# Editing a minibinder against an Escherichia chaperone

The target was a molecular chaperone from Escherichia, or possibly one domain of it, and the binder was a 65-residue miniprotein.

Target sequence: MEDIIDNVCKILDVPSIDPDEQGIVFDDDVLIYIERDSDTVGLFSPFCALPENINDIIYALSLNYSDKVYLTTDNEGGSLIARLDLSTIYEYEDISAHVEYFVMRVRWLKEIFARRMLGGGI

Starting binder: LRRRPTYVIDLAGEELRRYIAELRELRAETQREAEETGDEESGAILVANIDADIGFLERELRRRQ

Predicted complex (target, then binder):
Amino acid sequence: MEDIIDNVCKILDVPSIDPDEQGIVFDDDVLIYIERDSDTVGLFSPFCALPENINDIIYALSLNYSDKVYLTTDNEGGSLIARLDLSTIYEYEDISAHVEYFVMRVRWLKEIFARRMLGGGI
Amino acid sequence: LRRRPTYVIDLAGEELRRYIAELRELRAETQREAEETGDEESGAILVANIDADIGFLERELRRRQ
Repeated sequence: MEDIIDNVCKILDVPSIDPDEQGIVFDDDVLIYIERDSDTVGLFSPFCALPENINDIIYALSLNYSDKVYLTTDNEGGSLIARLDLSTIYEYEDISAHVEYFVMRVRWLKEIFARRMLGGGI
Repeated sequence: LRRRPTYVIDLAGEELRRYIAELRELRAETQREAEETGDEESGAILVANIDADIGFLERELRRRQ
């Protein structure tokens, strides 16, 4: 059985390294980490500062209702983080499609949350 | 994969500091371009995204020291 991290790194054409050692940048604007925990492998990407407006935090939670990319904070609550669980993906072509979707989703999240936070009039 | 990564950054070292510095320069360039074209709303969105990235990476840099 191939290690799923090795497959993700192969798809990305990057060295297979401990996720804590590198960030992967797409098109100069999307930073992705590969996260490995015991029995799980996932992608994560910070996409905005934690919103000050509670309505934007509620909106972030609402997006978790129906999408495979789910949103959390980082450990200290400084940023919103997009996450995708890859642990069940075994086939090379499936991993590639999920990574491409993740990058696209992160770009969308970056734009939507920036617009909401700027439009909120601070 | 249609989109290839541009960089791989060693988060435990000097490359992270260089990447943050590049983001600060990109921020300044983005702001100038928005003023020159008059497209301040789009520029503000891009700057907000760059600022969020810098903020996260500066916290990562401090955490790893």

Structures and outcomes alike were computed, not measured, with each change in binding reflecting how a structure prediction model judged that variant's interface.

The starting binder met the target with a strand and a helix. Along the strand and the following loop, binder Y7, I9 and L11 made backbone hydrogen bonds with target V25, G23 and E21, respectively. Nearby, binder R3 formed a salt bridge with target D27, and Y19 of the binder's first helix rested on target V25.

On the binder's second helix, F56 lay against target Y33 and P46, L57 against target L31, and A52 against target C48. Binder E41 and D53 formed salt bridges with target R115 and K110. This design served as the first running best.

## Design 1: D10E and L57A

With D10E and L57A, predicted affinity was far lower, and both edits were dropped. Binder D10 had sat on the strand near the like charge of target E21, while helix residue L57 had covered target L31. The variant could not be placed reliably, so its contacts were unknown. Glutamate kept the negative charge and alanine removed hydrophobic bulk, either of which may have mattered.

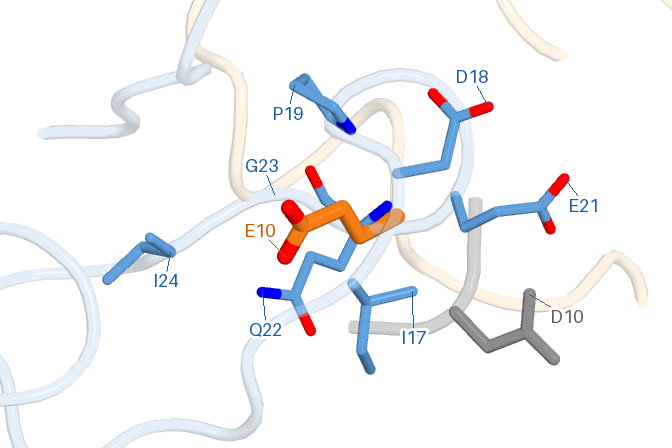
D10E laid onto the earlier pose, with the old side chain gray, the new one orange and target residues, including E21 and Q22, blue. The close-ups each come from a single predicted structure, whose polar contacts are dashed; some don't hold up in repeat predictions, and the text doesn't count them.

## Design 2: L1Y, A48R and R59Q

The design carrying L1Y, A48R and R59Q was predicted to bind far more weakly than the start, which remained the running best. Binder L1 had made no lasting contact, A48 had grazed target A114, and R59 had touched target G78 and hydrogen-bonded to target S79. No dependable arrangement emerged afterward. A bulky arginine at binder position 48 might have crowded the target helix, but that edit was never tested alone.

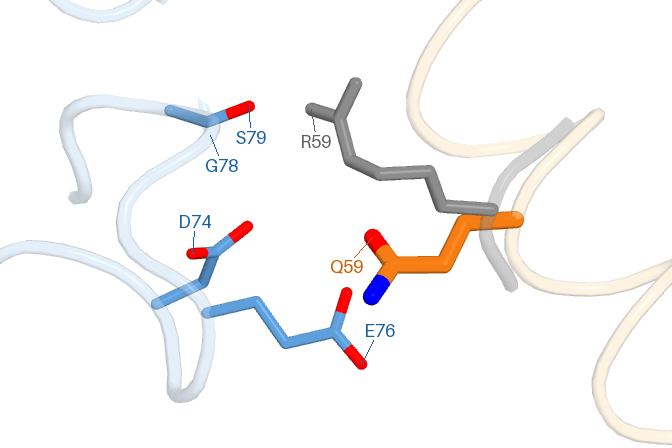
R59Q beside target D74, E76, G78 and S79.

## Design 3: A44I, I45V and F56Q

Together, A44I, I45V and F56Q were expected to reduce affinity greatly and were discarded. On the binder's second helix, A44 had brushed target L118, I45 had leaned on target R115, and F56 had nestled against target Y33 and P46. The new complex was too uncertain to read. Exchanging a well-packed aromatic ring for a polar amide was a plausible cause, although the other edits could have contributed.

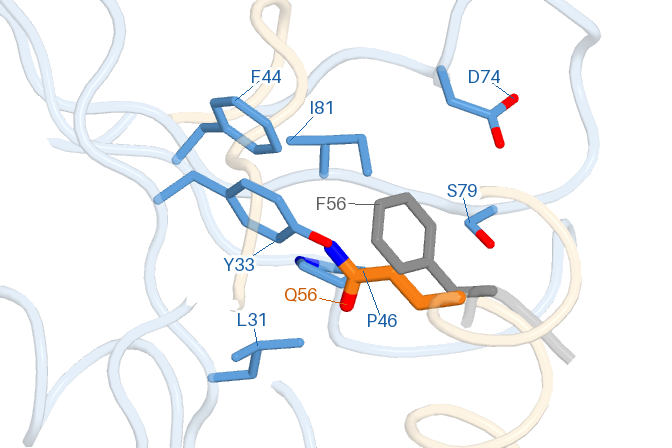
F56Q laid onto the earlier pose, among target Y33, F44, P46 and I81.

## Design 4: L1A and R59L

L1A and R59L left predicted affinity about the same and were not kept. Binder position 1 had no stable contact in either form. Leucine at 59 gave up arginine's contacts with target G78 and S79 and only skimmed target E76. Elsewhere, binder R4 settled against target D27, and binder D10 was no longer close to target E21. The hydrogen bond to S79 seemed dispensable, or its loss was offset.

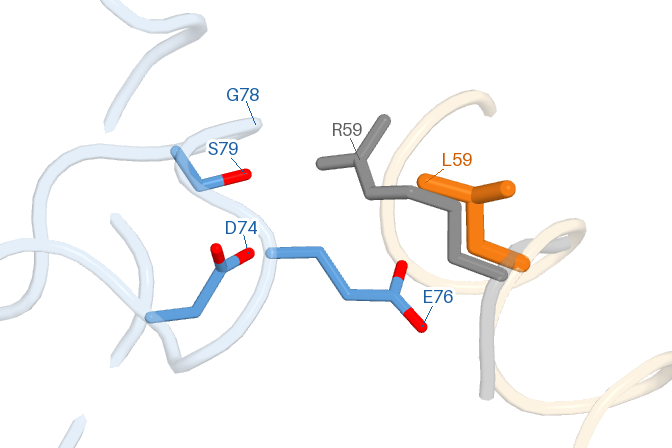
R59L with target D74, E76, G78 and S79.

## Design 5: E60Q

The single edit E60Q was expected to enhance affinity, and this design became the running best. Position 60, late in the binder's second helix, made only glancing contact with target Y33 before and after, so the contacts did not explain the gain. Glutamine is about the size of glutamate but neutral, and shedding a negative charge may have suited this acidic target.

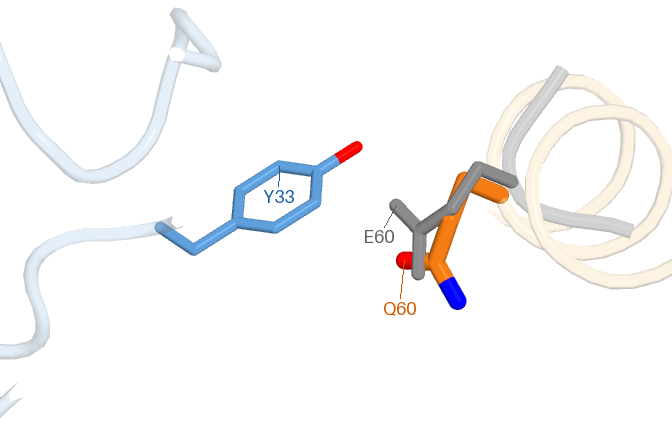
E60Q next to target Y33.

## Design 6: Y7R, D10S and A12S

Predicted affinity was higher after Y7R, D10S and A12S, and all three were carried forward. On the binder strand, R7 preserved tyrosine's backbone hydrogen bond and packing with target V25. Binder S10 grazed target E21, much as aspartate had, while loop residue S12 lost alanine's faint contact with it. With no new contacts to point to, charge offered a possible explanation: the binder had gained a base and lost an acid near an acidic stretch of the target.

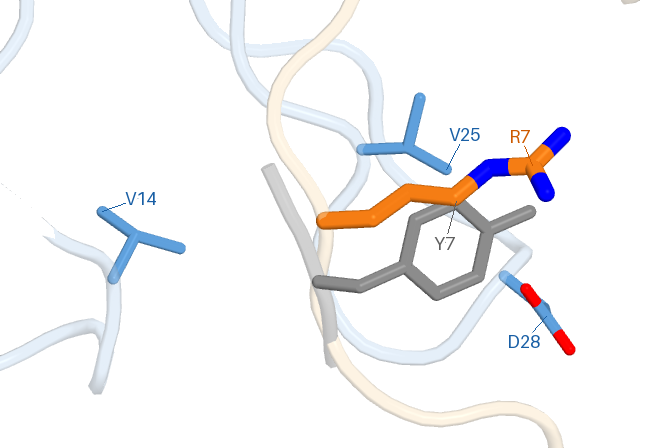
Y7R with target V14, V25 and D28.

## Design 7: P5R and L11H

Adding P5R and L11H gave a design predicted to bind more tightly, which became the running best. Binder P5 had only brushed target V25, whereas R5 made backbone hydrogen bonds with target D27 and D28. Proline lacks a backbone amide hydrogen, so replacing it may have let the strand pairing extend into the loop.

At the strand's other end, binder H11 kept the backbone bond to target E21 and added a hydrogen bond to target Y33, though it packed less widely than leucine. Binder R63 also gained a salt bridge with target E76, while binder R7 lost its packing on target V25. Neither edit could be credited alone.

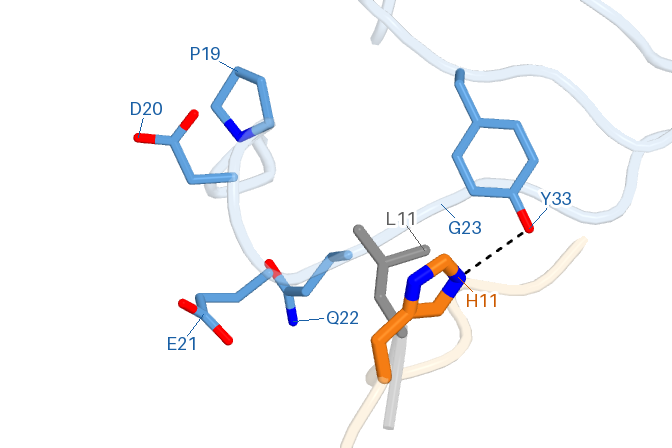
L11H among target E21, Q22, G23 and Y33.

## Design 8: H11N and E15P

H11N and E15P were expected to enhance affinity, and both joined the running best. Binder N11 gave up histidine's contacts with target Y33 but hydrogen-bonded to the backbone of target D20 and G23, retained the bond to E21, and lay against E21 and Q22. Its short amide seemed well suited to this stretch of target backbone. Binder R7 also regained its packing on target V25. Position 15, in the binder's first helix, had no steady contact either way, so any help from proline was probably indirect, through rigidity or the loss of another acid.

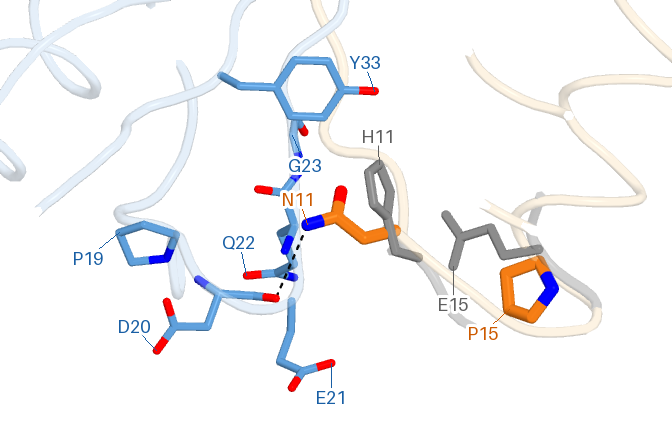
H11N and E15P, with target D20, E21, Q22, G23 and Y33.

## Design 9: R59G

R59G made little difference to predicted affinity, so arginine stayed. In the running best, binder R59 formed a salt bridge with target D74 besides contacting G78 and S79. Glycine lost all of this, while binder Q60 gained packing and a hydrogen bond with target Y33. That may have compensated, but together with Design 4 the result suggested that R59 mattered less than its contacts implied.

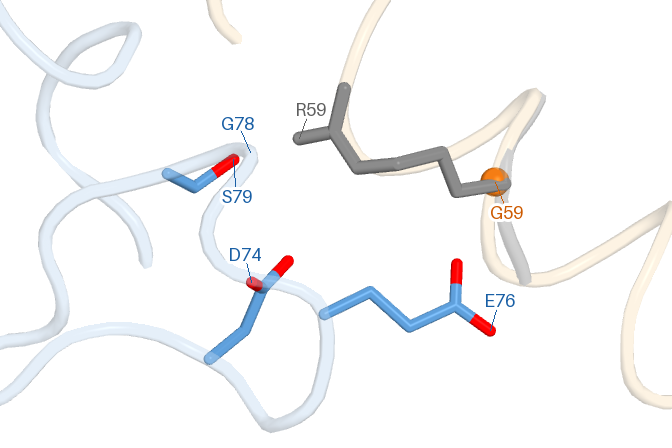
R59G facing target D74, E76, G78 and S79.

## Design 10: R2A and E41G

With R2A and E41G, the design was predicted to bind about as tightly as the running best, which stood. Binder position 2 lost a faint loop contact with target D28, and helix position 41 lost its salt bridge with target R115. Salt bridges at the rim of an interface often add little because water competes for both charges, which may have applied here.

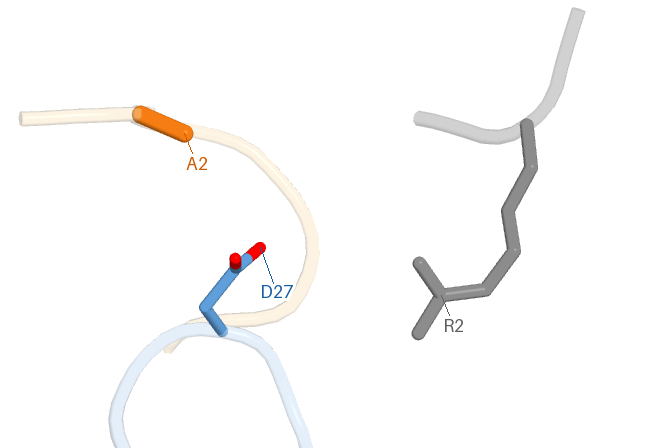
R2A near target D27, with the old binder laid onto the new pose.

## Design 11: R2M and A44E

Predicted affinity was essentially unchanged by R2M and A44E, and neither was retained. Binder M2 lost the light touch on target D28, as alanine had. On the second helix, E44 rested against target L118 just as A44 had. Glutamate's methylene groups could plausibly supply that packing while its charge stayed in water.

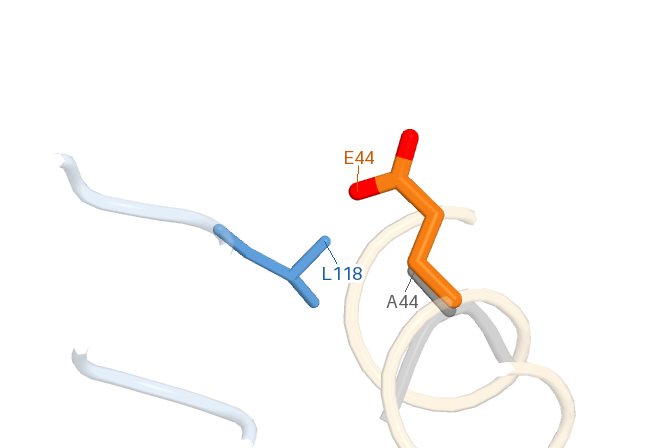
A44E beside target L118.

## Design 12: I9Q and A44I

I9Q and A44I were expected to reduce affinity and were set aside. Binder Q9 kept the backbone bond to target G23 and the packing on V25 but no longer packed against G23. Binder I44 still met target L118. Elsewhere, binder N11 lost its bond to target D20 and binder N49 left target K110, despite new packing by binder V8 and I45. A polar side chain may have seated the strand less well than isoleucine, though A44I could not be excluded.

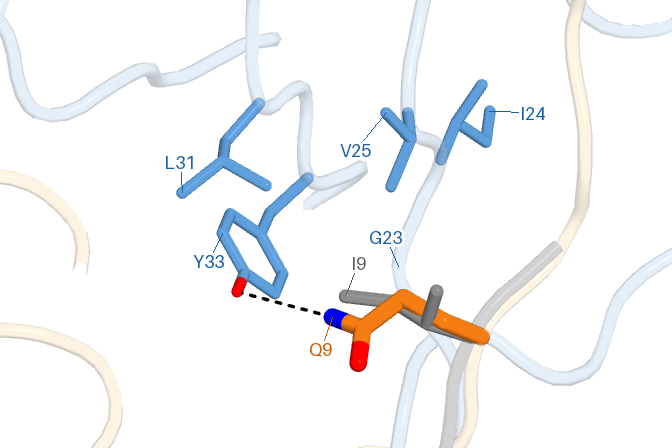
I9Q among target G23, V25, L31 and Y33.

## Design 13: I9A and F56W

The variant with I9A and F56W was predicted to bind more weakly, leaving the running best in place. Binder A9 held the backbone bond to target G23 but lost isoleucine's packing on G23 and V25, and binder N11 lost its bonds to target D20 and G23. Binder W56 kept phenylalanine's partners, reached target F44 and D74, and hydrogen-bonded to target Y33. Either a loosened strand outweighed these additions, or perhaps the larger ring itself disturbed the fit.

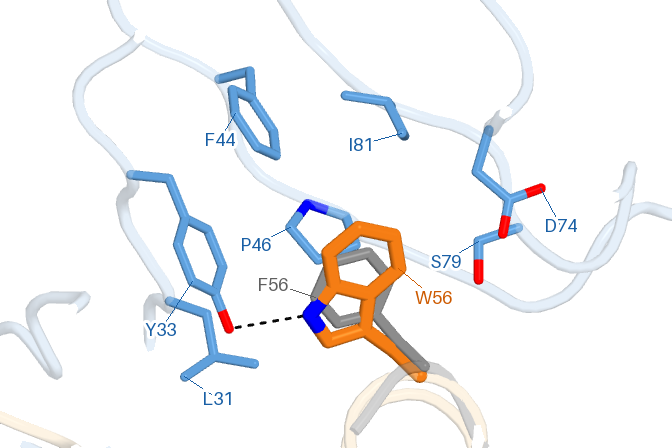
F56W among target Y33, F44, P46, D74 and I81.

## Design 14: I9Y and D53F

After I9Y and D53F, predicted affinity was far lower, and the pair was dropped. The binder shifted on the target. Its Y9 lost target G23 and V25 and merely grazed Q22, while binder R5 and T6 lost hydrogen bonds to target D28 and D27. Binder F53 exchanged aspartate's contact with target L31 and salt bridge with K110 for packing along target P46 to A49. One or both rings probably did not fit the earlier arrangement.

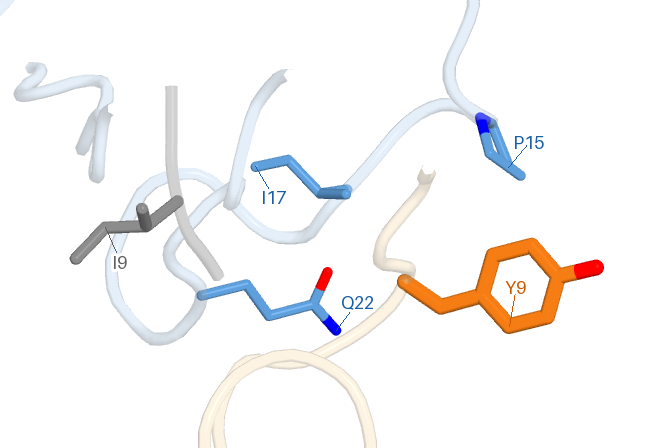
I9Y with target P15, I17 and Q22, the old binder laid onto the new pose.

## Design 15: V8E, Y19K and Q60P

V8E, Y19K and Q60P were expected to reduce affinity sharply, and none was kept. Binder V8 had sat against target V14, I17 and Q22, binder Y19 against target V25, and binder Q60 lightly against target Y33. The prediction gave no trustworthy placement for the variant. Two edits put charges at largely hydrophobic contacts and the third put proline within a helix, so each was a plausible cause.

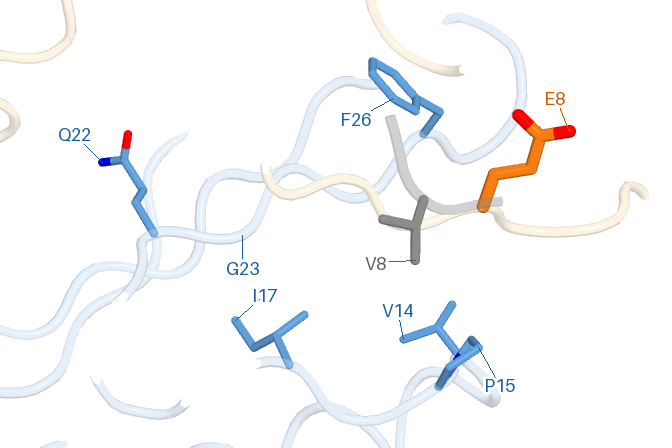
V8E among target V14, I17, Q22 and F26.

## Design 16: R7V and N49D

With R7V and N49D, the binder was predicted to bind far more weakly, and the running best held. Binder V7 lost arginine's backbone bond and packing with target V25, only skimming I24 and V25. Binder V8 also lost target Q22, and binder N11 its bond to target D20. On the helix, D49 formed a salt bridge with target K110, where asparagine had simply packed, and I45, F56 and R59 gained contacts. The loss seemed to follow the disturbed strand, although the edits were not separated.

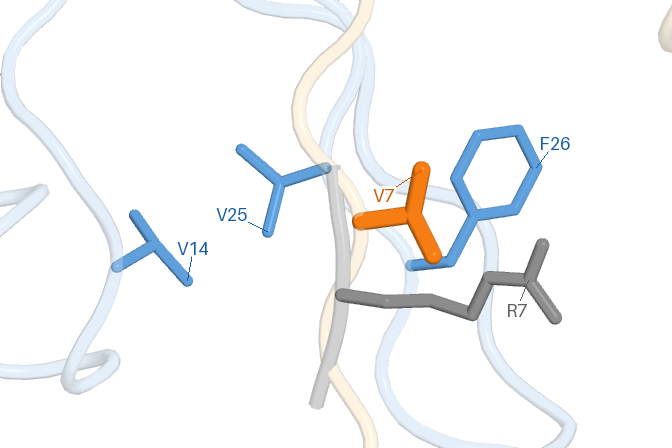
R7V beside target V14, V25 and F26.

## The resulting binder and what the target wants

Design 8 was the overall best, with far higher predicted affinity than the start. It carried P5R, Y7R, D10S, L11N, A12S, E15P and E60Q.

Final binder: LRRRRTRVISNSGEPLRRYIAELRELRAETQREAEETGDEESGAILVANIDADIGFLERQLRRRQ

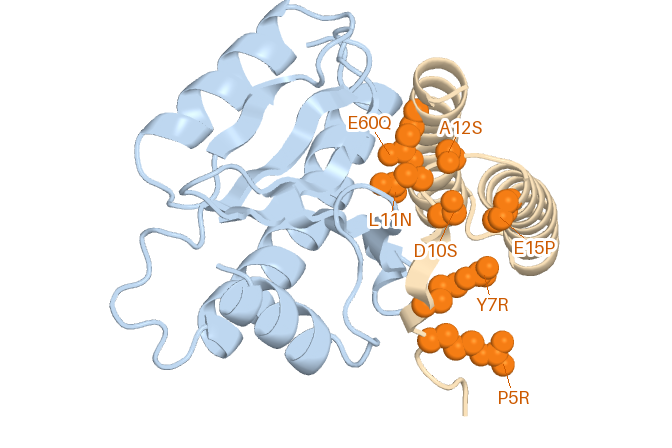
The final complex, with the target pale blue, the binder pale orange and side chains that differ from the start as orange spheres.

The predictions favored a binder whose positions 5 to 11 hydrogen-bonded along the target backbone from D20 to D28. The preferred pattern was arginine rather than proline at binder position 5, a long side chain such as arginine at 7, branched hydrophobic residues at 8 and 9, and asparagine at 11. On the helices, the best design retained Y19, F56 and L57 against hydrophobic target surfaces, and N49 and D53 against target K110. Most of these preferences were inferred from combined edits.

Removing acids at binder positions 10, 15 and 60 accompanied higher predicted affinity, while positions 1, 2, 41, 44 and 59 tolerated at least some changes. The predictions disfavored designs that replaced I9 with a polar, small or aromatic residue, or that trimmed or charged the hydrophobic contacts. Extra contacts on the helix never made up for a loosened strand.